The binder covers a patch of helices and adjoining loops on a bacterial HTH gntR-type domain-containing protein, where nonpolar side chains lie among several glutamates and an arginine.

The target's sequence is: MLLLDHKSRLPIYTQLYQEILRLSALGAMVPGEQLPSVRALAQELGVNPNTVQKAYQLLEHDGYICSVPGKGSFLCDMGDEAAKKKREAEQALEHAIRSALENAVSPDEIRALVERILTGGEAT

The starting design, a 77-residue minibinder, is: STAERDDRAIEIMAEHLGDPEKGRAAVREGEASSNPNEREYASTLRQILSGEGLSSSDRFLAFIRLFKSMVAILEQQ

This is the structural model for those sequences.
Amino acid sequence: MLLLDHKSRLPIYTQLYQEILRLSALGAMVPGEQLPSVRALAQELGVNPNTVQKAYQLLEHDGYICSVPGKGSFLCDMGDEAAKKKREAEQALEHAIRSALENAVSPDEIRALVERILTGGEAT
Amino acid sequence: STAERDDRAIEIMAEHLGDPEKGRAAVREGEASSNPNEREYASTLRQILSGEGLSSSDRFLAFIRLFKSMVAILEQQ
Repeated sequence: MLLLDHKSRLPIYTQLYQEILRLSALGAMVPGEQLPSVRALAQELGVNPNTVQKAYQLLEHDGYICSVPGKGSFLCDMGDEAAKKKREAEQALEHAIRSALENAVSPDEIRALVERILTGGEAT
Repeated sequence: STAERDDRAIEIMAEHLGDPEKGRAAVREGEASSNPNEREYASTLRQILSGEGLSSSDRFLAFIRLFKSMVAILEQQ
């Protein structure tokens, strides 16, 4: 399985998510174009269709693809590159906040850190 | 590492896809190769560069095959 690394700590569907994005950046697809069916991609990769389905669900959740009932999954319009980058940054920020809460950083500590960043430490 | 190999594969593919002269040279060299992974890469690259007759989903699958064959080539080094 040369596309996917079964020895990696990352789940196979996460690796597939990342590789689909990398290949899209190479021009594998134009916005509005249809992705392969879950079955066709699973056959090409030699993986369980459920793994591909999970990767597609994650891509859709993050706004990279759009599912149309009866039609399939499509690459979302990425013509607004600035909006896409903003969305990605917002998701990374949310993940960091959730991770901090899980590691005993209080909501008040998070607010103080954010305020310090926005007003203090790098204002020159 | 696996990440470094994958990054290198993507870099090589980007050169062949983005530079028509380098792409055609890679096809010629790979088709002449005794290495089956290099022949598969070249055949797939030719299919992508021609652009004719491919649906969007078939083109995406061809990019997957292109990546798989490049990774296989790099694993042999």

It meets the target mainly through helices 1 and 4. Every structure here, like every gain, loss or tie in binding, is a computed estimate rather than a measurement. Each variant is compared with the current lead, initially the starting design. Residues belong to the binder unless marked as the target's.

## S56N+R59I

Loop residue S56 touches target E33 and hydrogen-bonds to the backbone of target Q34, while R59, in helix 4, grazes target G27 and A28. What consequence does S56N+R59I have for binding?

Predicted binding becomes much weaker. No reliable pose emerges, and neither substitution can be blamed alone.

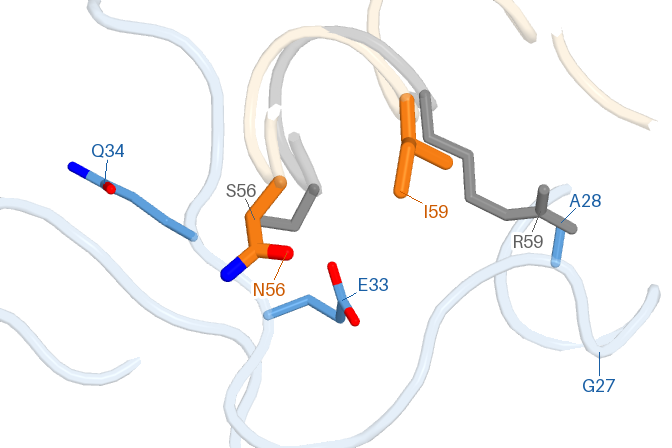
S56N+R59I near target G27, A28, E33 and Q34, with old side chains gray, new ones orange and target residues blue. The close-ups each come from a single predicted structure, whose polar contacts are dashed; the text goes by what most predictions agree on, which may be fewer bonds.

## F60D+L61F

In helix 4, F60 rests against target I20, A28, M29 and P36, and L61 against target P36, L41 and E44. Would you expect F60D+L61F to improve or spoil binding?

It spoils predicted binding badly, leaving the binder's placement uncertain. Burying a charged aspartate among nonpolar residues is a plausible cost, though L61F may contribute.

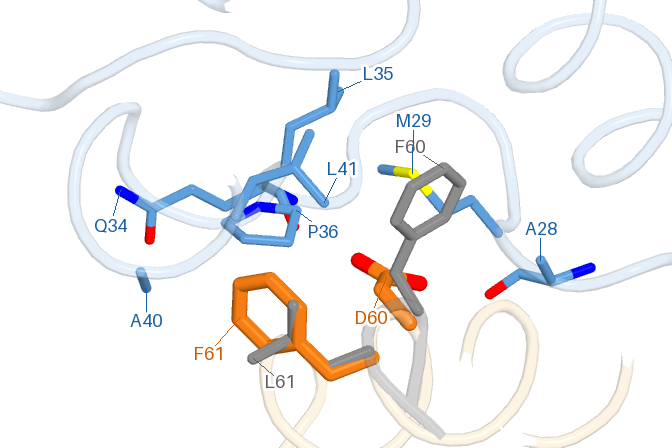
F60D+L61F laid onto the earlier design's pose, near target A28, M29, P36 and L41.

## R65K

R65, in helix 4, forms a salt bridge with target E44. What's the binding verdict on R65K?

Indifferent: no real change is predicted, and R65 stays. Lysine touches target E44 without the bridge, while R59 gains a hydrogen bond to the backbone of target G27. The bridge may be dispensable, or its loss offset.

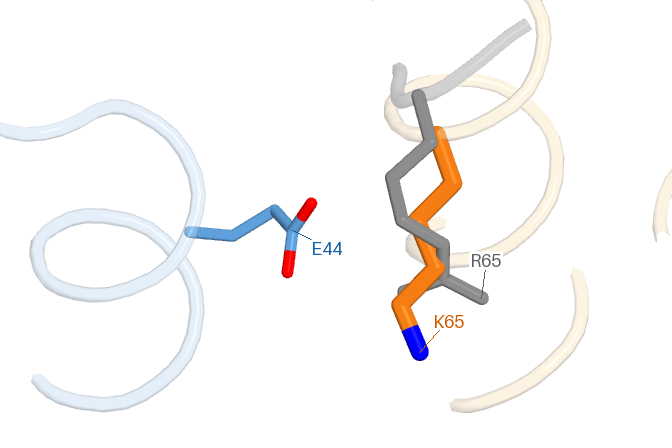
R65K beside target E44.

## R65Y

Tyrosine now replaces the same arginine opposite target E44. Is R65Y a good idea or a bad one for binding?

A bad one: predicted binding drops, with no dependable pose. Since lysine is tolerated, this site may prefer a flexible, positive side chain to a ring.

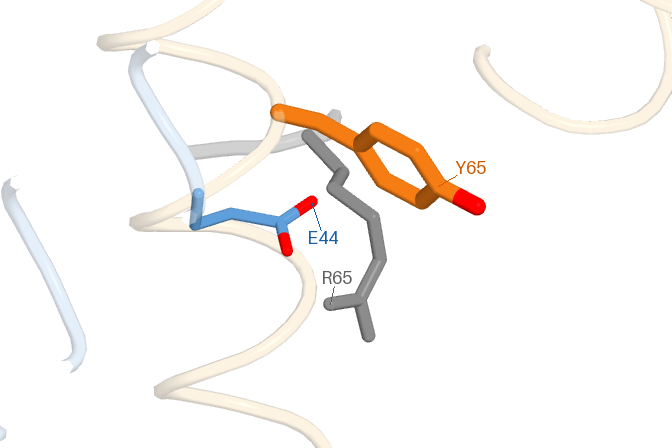
R65Y beside target E44.

## F60L

The ring of F60 lies against target I20, A28, M29 and P36. Is binding worse or better with F60L?

Better, by prediction, and this becomes the current lead. L60 keeps target P36 and makes a backbone-to-backbone hydrogen bond with target A28. R59 engages target G27 and A28, and L17 reaches target L26, although S56 and I64 lose contacts. The smaller side chain probably lets the binder settle closer to the target's loop.

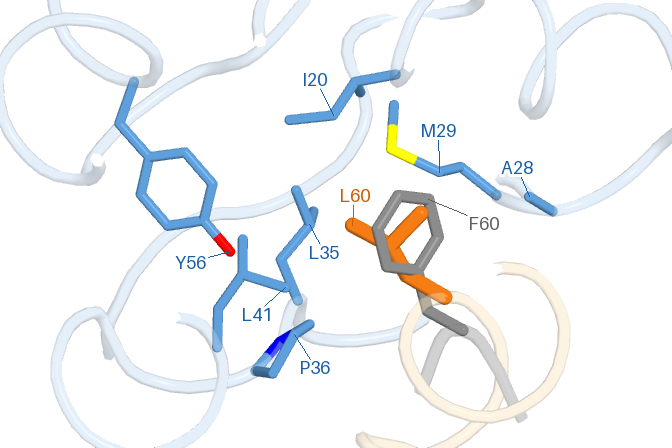
F60L among target I20, A28, M29 and P36.

## I10E

I10, in helix 1, leans on target R22 and L26. Is I10E harmful or helpful to the complex?

Very harmful, as modelled. Glutamate forms a salt bridge with target R22 but sits near the like charge of target E19, and positions 10, 13 and 17 all lose target L26. The bridge apparently cannot repay the repulsion and lost packing.

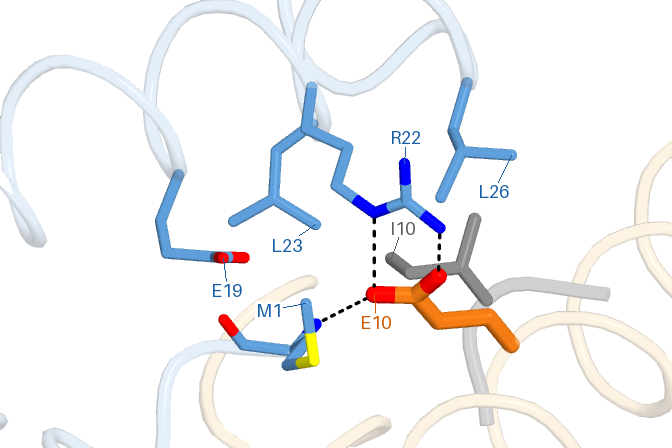
I10E near target E19, R22 and L26.

## S57T+K68M

Loop residue S57 skims target Q34, L35 and P36. K68, in helix 4, holds target E44 by a salt bridge and a hydrogen bond to its backbone. What does S57T+K68M do to binding?

Predicted binding is about unchanged, so neither substitution is kept. T57 sits more snugly on the target's loop, S56 regains target E33, and M68 trades target E44 for target M1. Gains and losses may cancel.

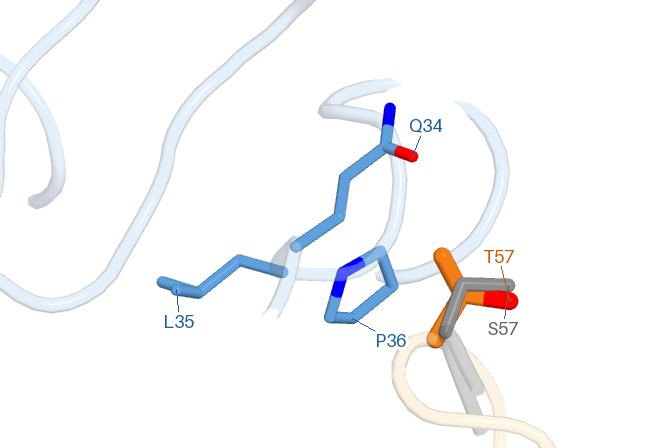
S57T beside target Q34, L35 and P36.

## M13V+L60Y

M13, in helix 1, touches target L26, while L60 meets target A28 and P36. Can you tell whether M13V+L60Y tends to improve or spoil binding?

It is predicted to spoil it severely, and no trustworthy pose results. Tyrosine may crowd the site that suits leucine, and valine may fall short of target L26, but their effects cannot be separated.

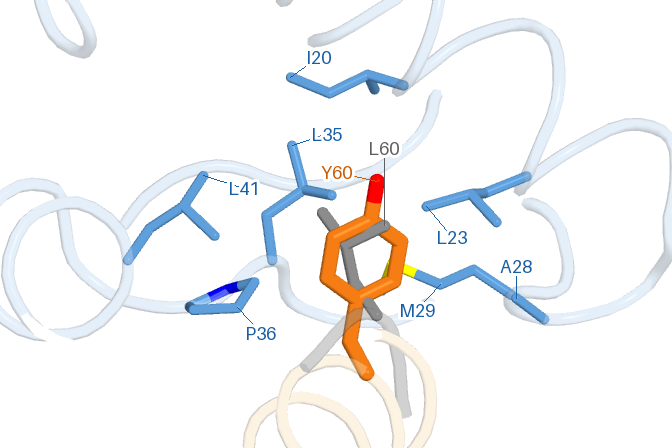
L60Y among target I20, A28, M29 and P36.

## I64R+E75A

In helix 4, I64 contacts target L45, whereas E75 has no steady partner. What's the verdict on I64R+E75A?

Unfavorable: much weaker predicted binding, without a convincing pose. The likelier cause is arginine's charge entering a nonpolar site, although E75A is not tested alone.

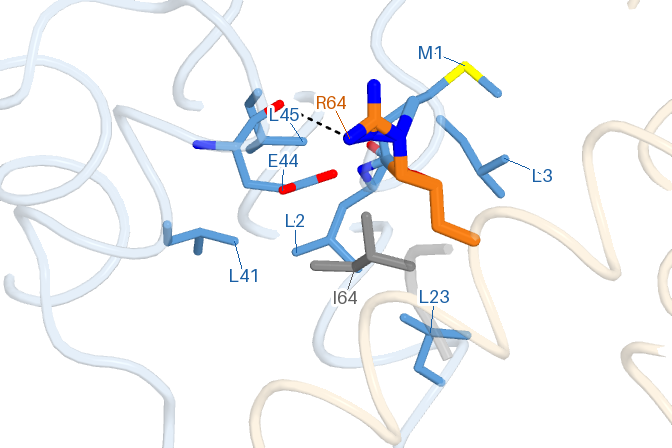
I64R near target L3, L23, L41 and L45.

## S56A+L60M

S56 now only brushes target E33 and Q34, and L60 sits against target A28 and P36. S56A+L60M: good idea or bad?

Bad, as computed binding drops. A56 touches target E33, and M60 reaches target I20, M29 and P36 but loses the backbone bond to target A28. R59 also rearranges its contacts, suggesting a less suitable fit along that loop from either substitution or both.

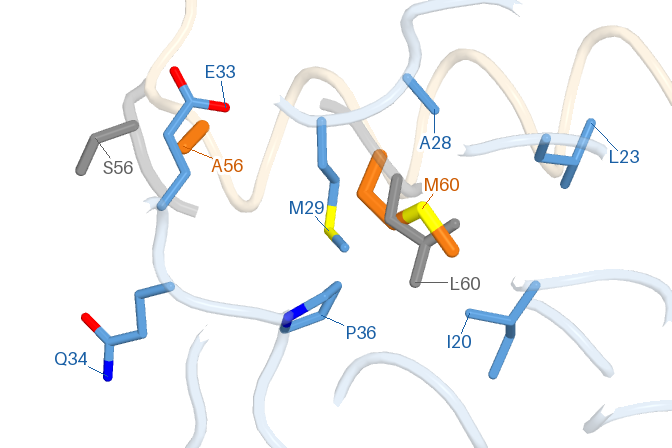
S56A+L60M near target I20, A28, M29, E33 and P36.

## T2L+D6R

In helix 1, T2 has no lasting contact in the current lead, and D6 lies near target E19, also negative. Is binding worse or better with T2L+D6R?

Predicted binding is better, and both substitutions join the current lead. Binder L2 meets target D5, while R6 lies against target L3 and hydrogen-bonds to its backbone. Relieved repulsion and added packing may both contribute.

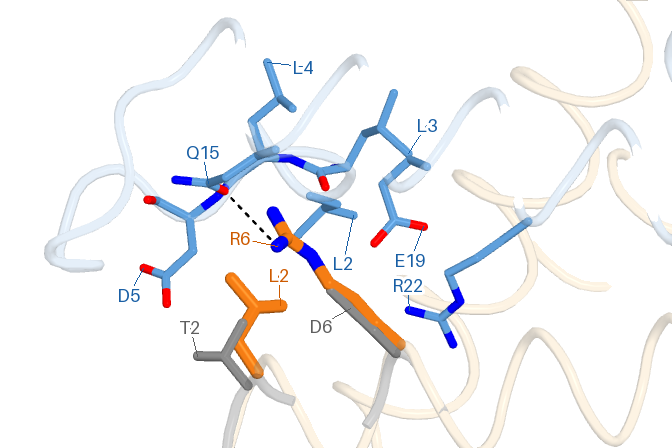
T2L+D6R near target L3, D5, Q15 and E19.

## S56A+K68R

S56 touches target E33 in the current lead, and K68 grips target E44. Does S56A+K68R harm or help the complex?

It greatly harms the predicted complex. Both contacts survive, R68 adds target L2, and R6 adds target E19, while L17 loses target L26. These shifts do not explain so large a drop.

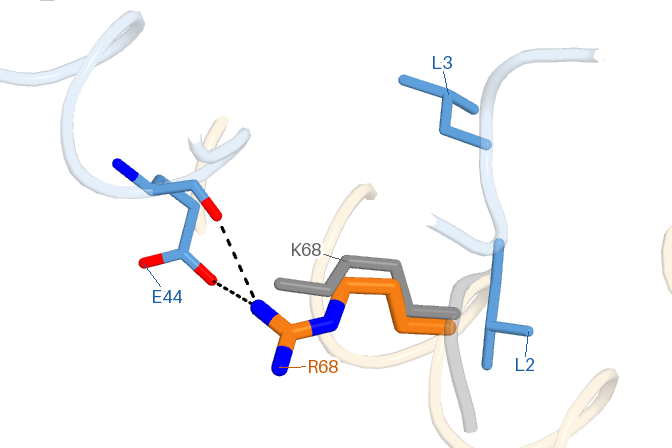
K68R near target L2, L3 and E44.

## S57A

S57 makes only glancing contact with target Q34, L35 and P36. What consequence does S57A have?

Predicted binding becomes weaker. Alanine grazes the same residues, so the contacts offer no explanation. Perhaps the hydroxyl, which threonine retains, helps shape the binder's loop.

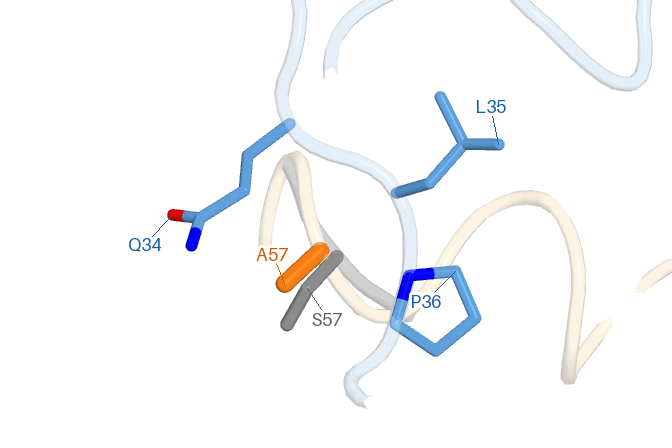
S57A beside target Q34, L35 and P36.

## R65P

R65 still pairs with target E44 from within helix 4. Would you say R65P improves or spoils binding?

It spoils predicted binding severely, and the pose is unresolved. Besides removing the charge, proline lacks the backbone hydrogen a helix needs and probably distorts this one.

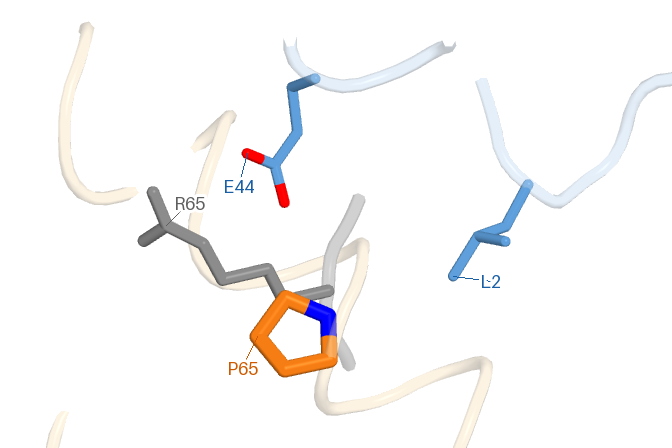
R65P near target L2 and E44.

## I10T

I10 lies across target R22 and L26. What's the binding verdict on I10T?

Unfavorable: weaker predicted binding. Threonine hydrogen-bonds to target R22 and keeps target L26, but L17 loses that leucine. As with glutamate, a polar interaction seems a poor exchange for isoleucine's nonpolar bulk.

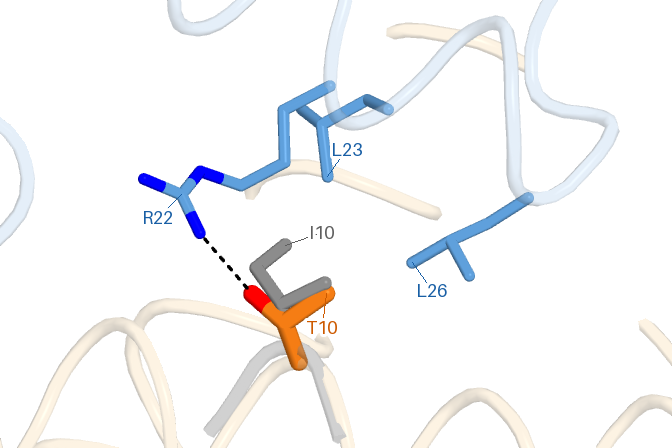
I10T beside target R22, L23 and L26.

## I10L+F63L

I10 touches target R22 and L26, while F63, in helix 4, covers target L26, G27 and A28. Is I10L+F63L a good idea or a bad one?

A bad one: expected affinity falls sharply. L10 keeps only target R22, L63 keeps only target G27, and R59 loses its hold on the target's loop. Both new side chains miss target L26, suggesting that shape matters as well as nonpolar character.

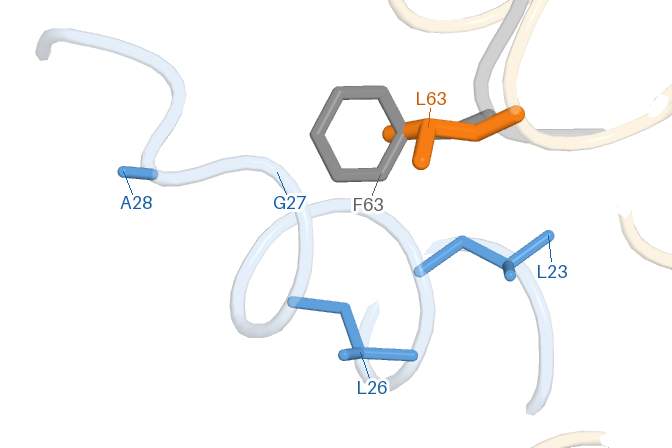
F63L near target L23, L26, G27 and A28.

## I64F+V71L

Along helix 4, I64 now touches target L41 and L45, and V71 touches target L2. Is binding worse or better with I64F+V71L?

Far better, by prediction, and the pair enters the current lead. F64 keeps its partners and adds target L3, L16, I20 and L23, while L71 spans target L2 and L3. The ring appears to fill a hydrophobic pocket, though the gain belongs to both substitutions together.

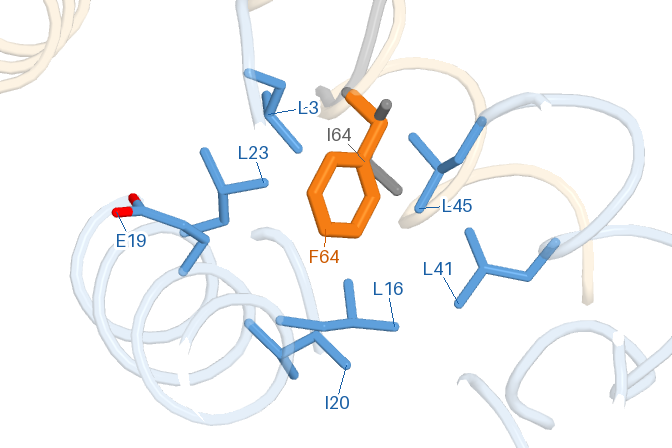
I64F among target L3, L16, I20, L23, L41 and L45.

## R59N+L71F

R59 hydrogen-bonds to the backbone of target G27 and lies along target A28 and V30, and L71 covers target L2 and L3. Is R59N+L71F harmful or helpful?

Harmful to predicted binding. N59 bonds to the backbones of target G27 and A28 but gives up arginine's packing, while F71 finds no new partners. R6 also loses a hydrogen bond to target Q15 and nears the positive target R22. Lost packing and repulsion could both matter.

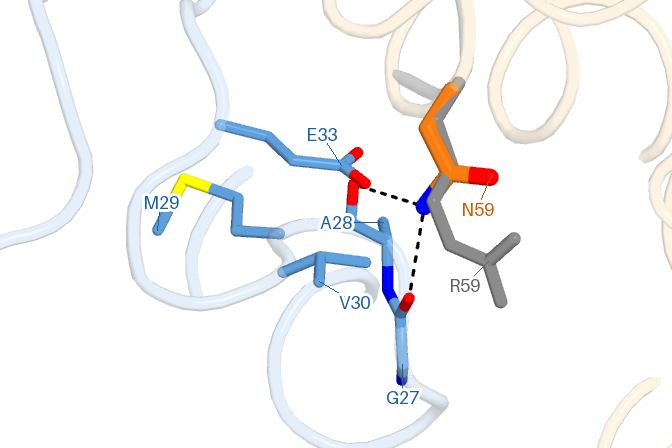
R59N near target G27, A28 and V30.

## F64W+E75F

F64 occupies the pocket lined by target L3, L16, I20, L23, L41 and L45, and E75 now touches target L2. What consequence does F64W+E75F have for binding?

Predicted binding becomes much weaker. W64 loses target L41 and meets the charged target E19, while F75 still touches target L2. Tryptophan may be too large for the pocket, though E75F could share the blame.

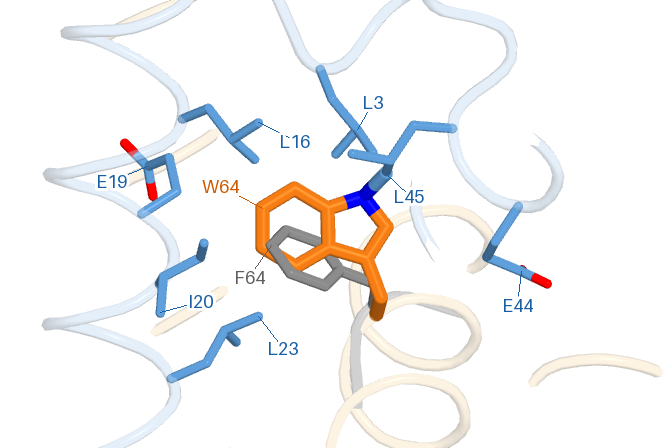
F64W among target L3, L16, E19, I20, L23 and L45.

## What this target wants

The best design overall carries F60L, T2L+D6R and I64F+V71L, and is predicted to bind far better than the start.

Its sequence is: SLAERRDRAIEIMAEHLGDPEKGRAAVREGEASSNPNEREYASTLRQILSGEGLSSSDRLLAFFRLFKSMLAILEQQ

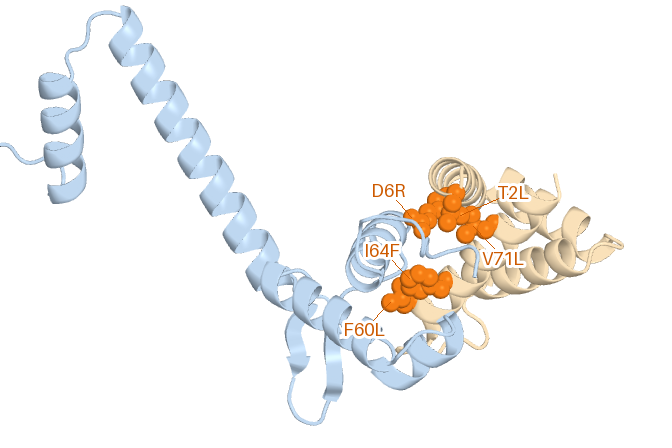
The whole final complex, with the target pale blue, the binder pale orange and side chains that differ from the start as orange spheres.

The predictions favor a closely fitted nonpolar face on helix 4: phenylalanine at 64 in the target's leucine-rich pocket, leucines at 60 and 61 by target P36, and F67 and L71 by target L3. They also favor keeping target L26 covered by I10, M13, L17 and F63.

Around this core, the favored design has R59 along the target's loop, small hydroxyl-bearing residues at 56 and 57, and flexible positive side chains at 65 and 68 facing target E44, although neither salt bridge appears essential. In helix 1, D7 pairs with target R22, and leucine at 2 is favored together with arginine at 6.

The predictions argue against polar residues at 10 and tyrosine or proline at 65. Less directly, since the evidence comes from paired substitutions, they discourage charged or oversized side chains at 60 and 64. A new hydrogen bond or salt bridge seldom seems worth the loss of well-fitted packing.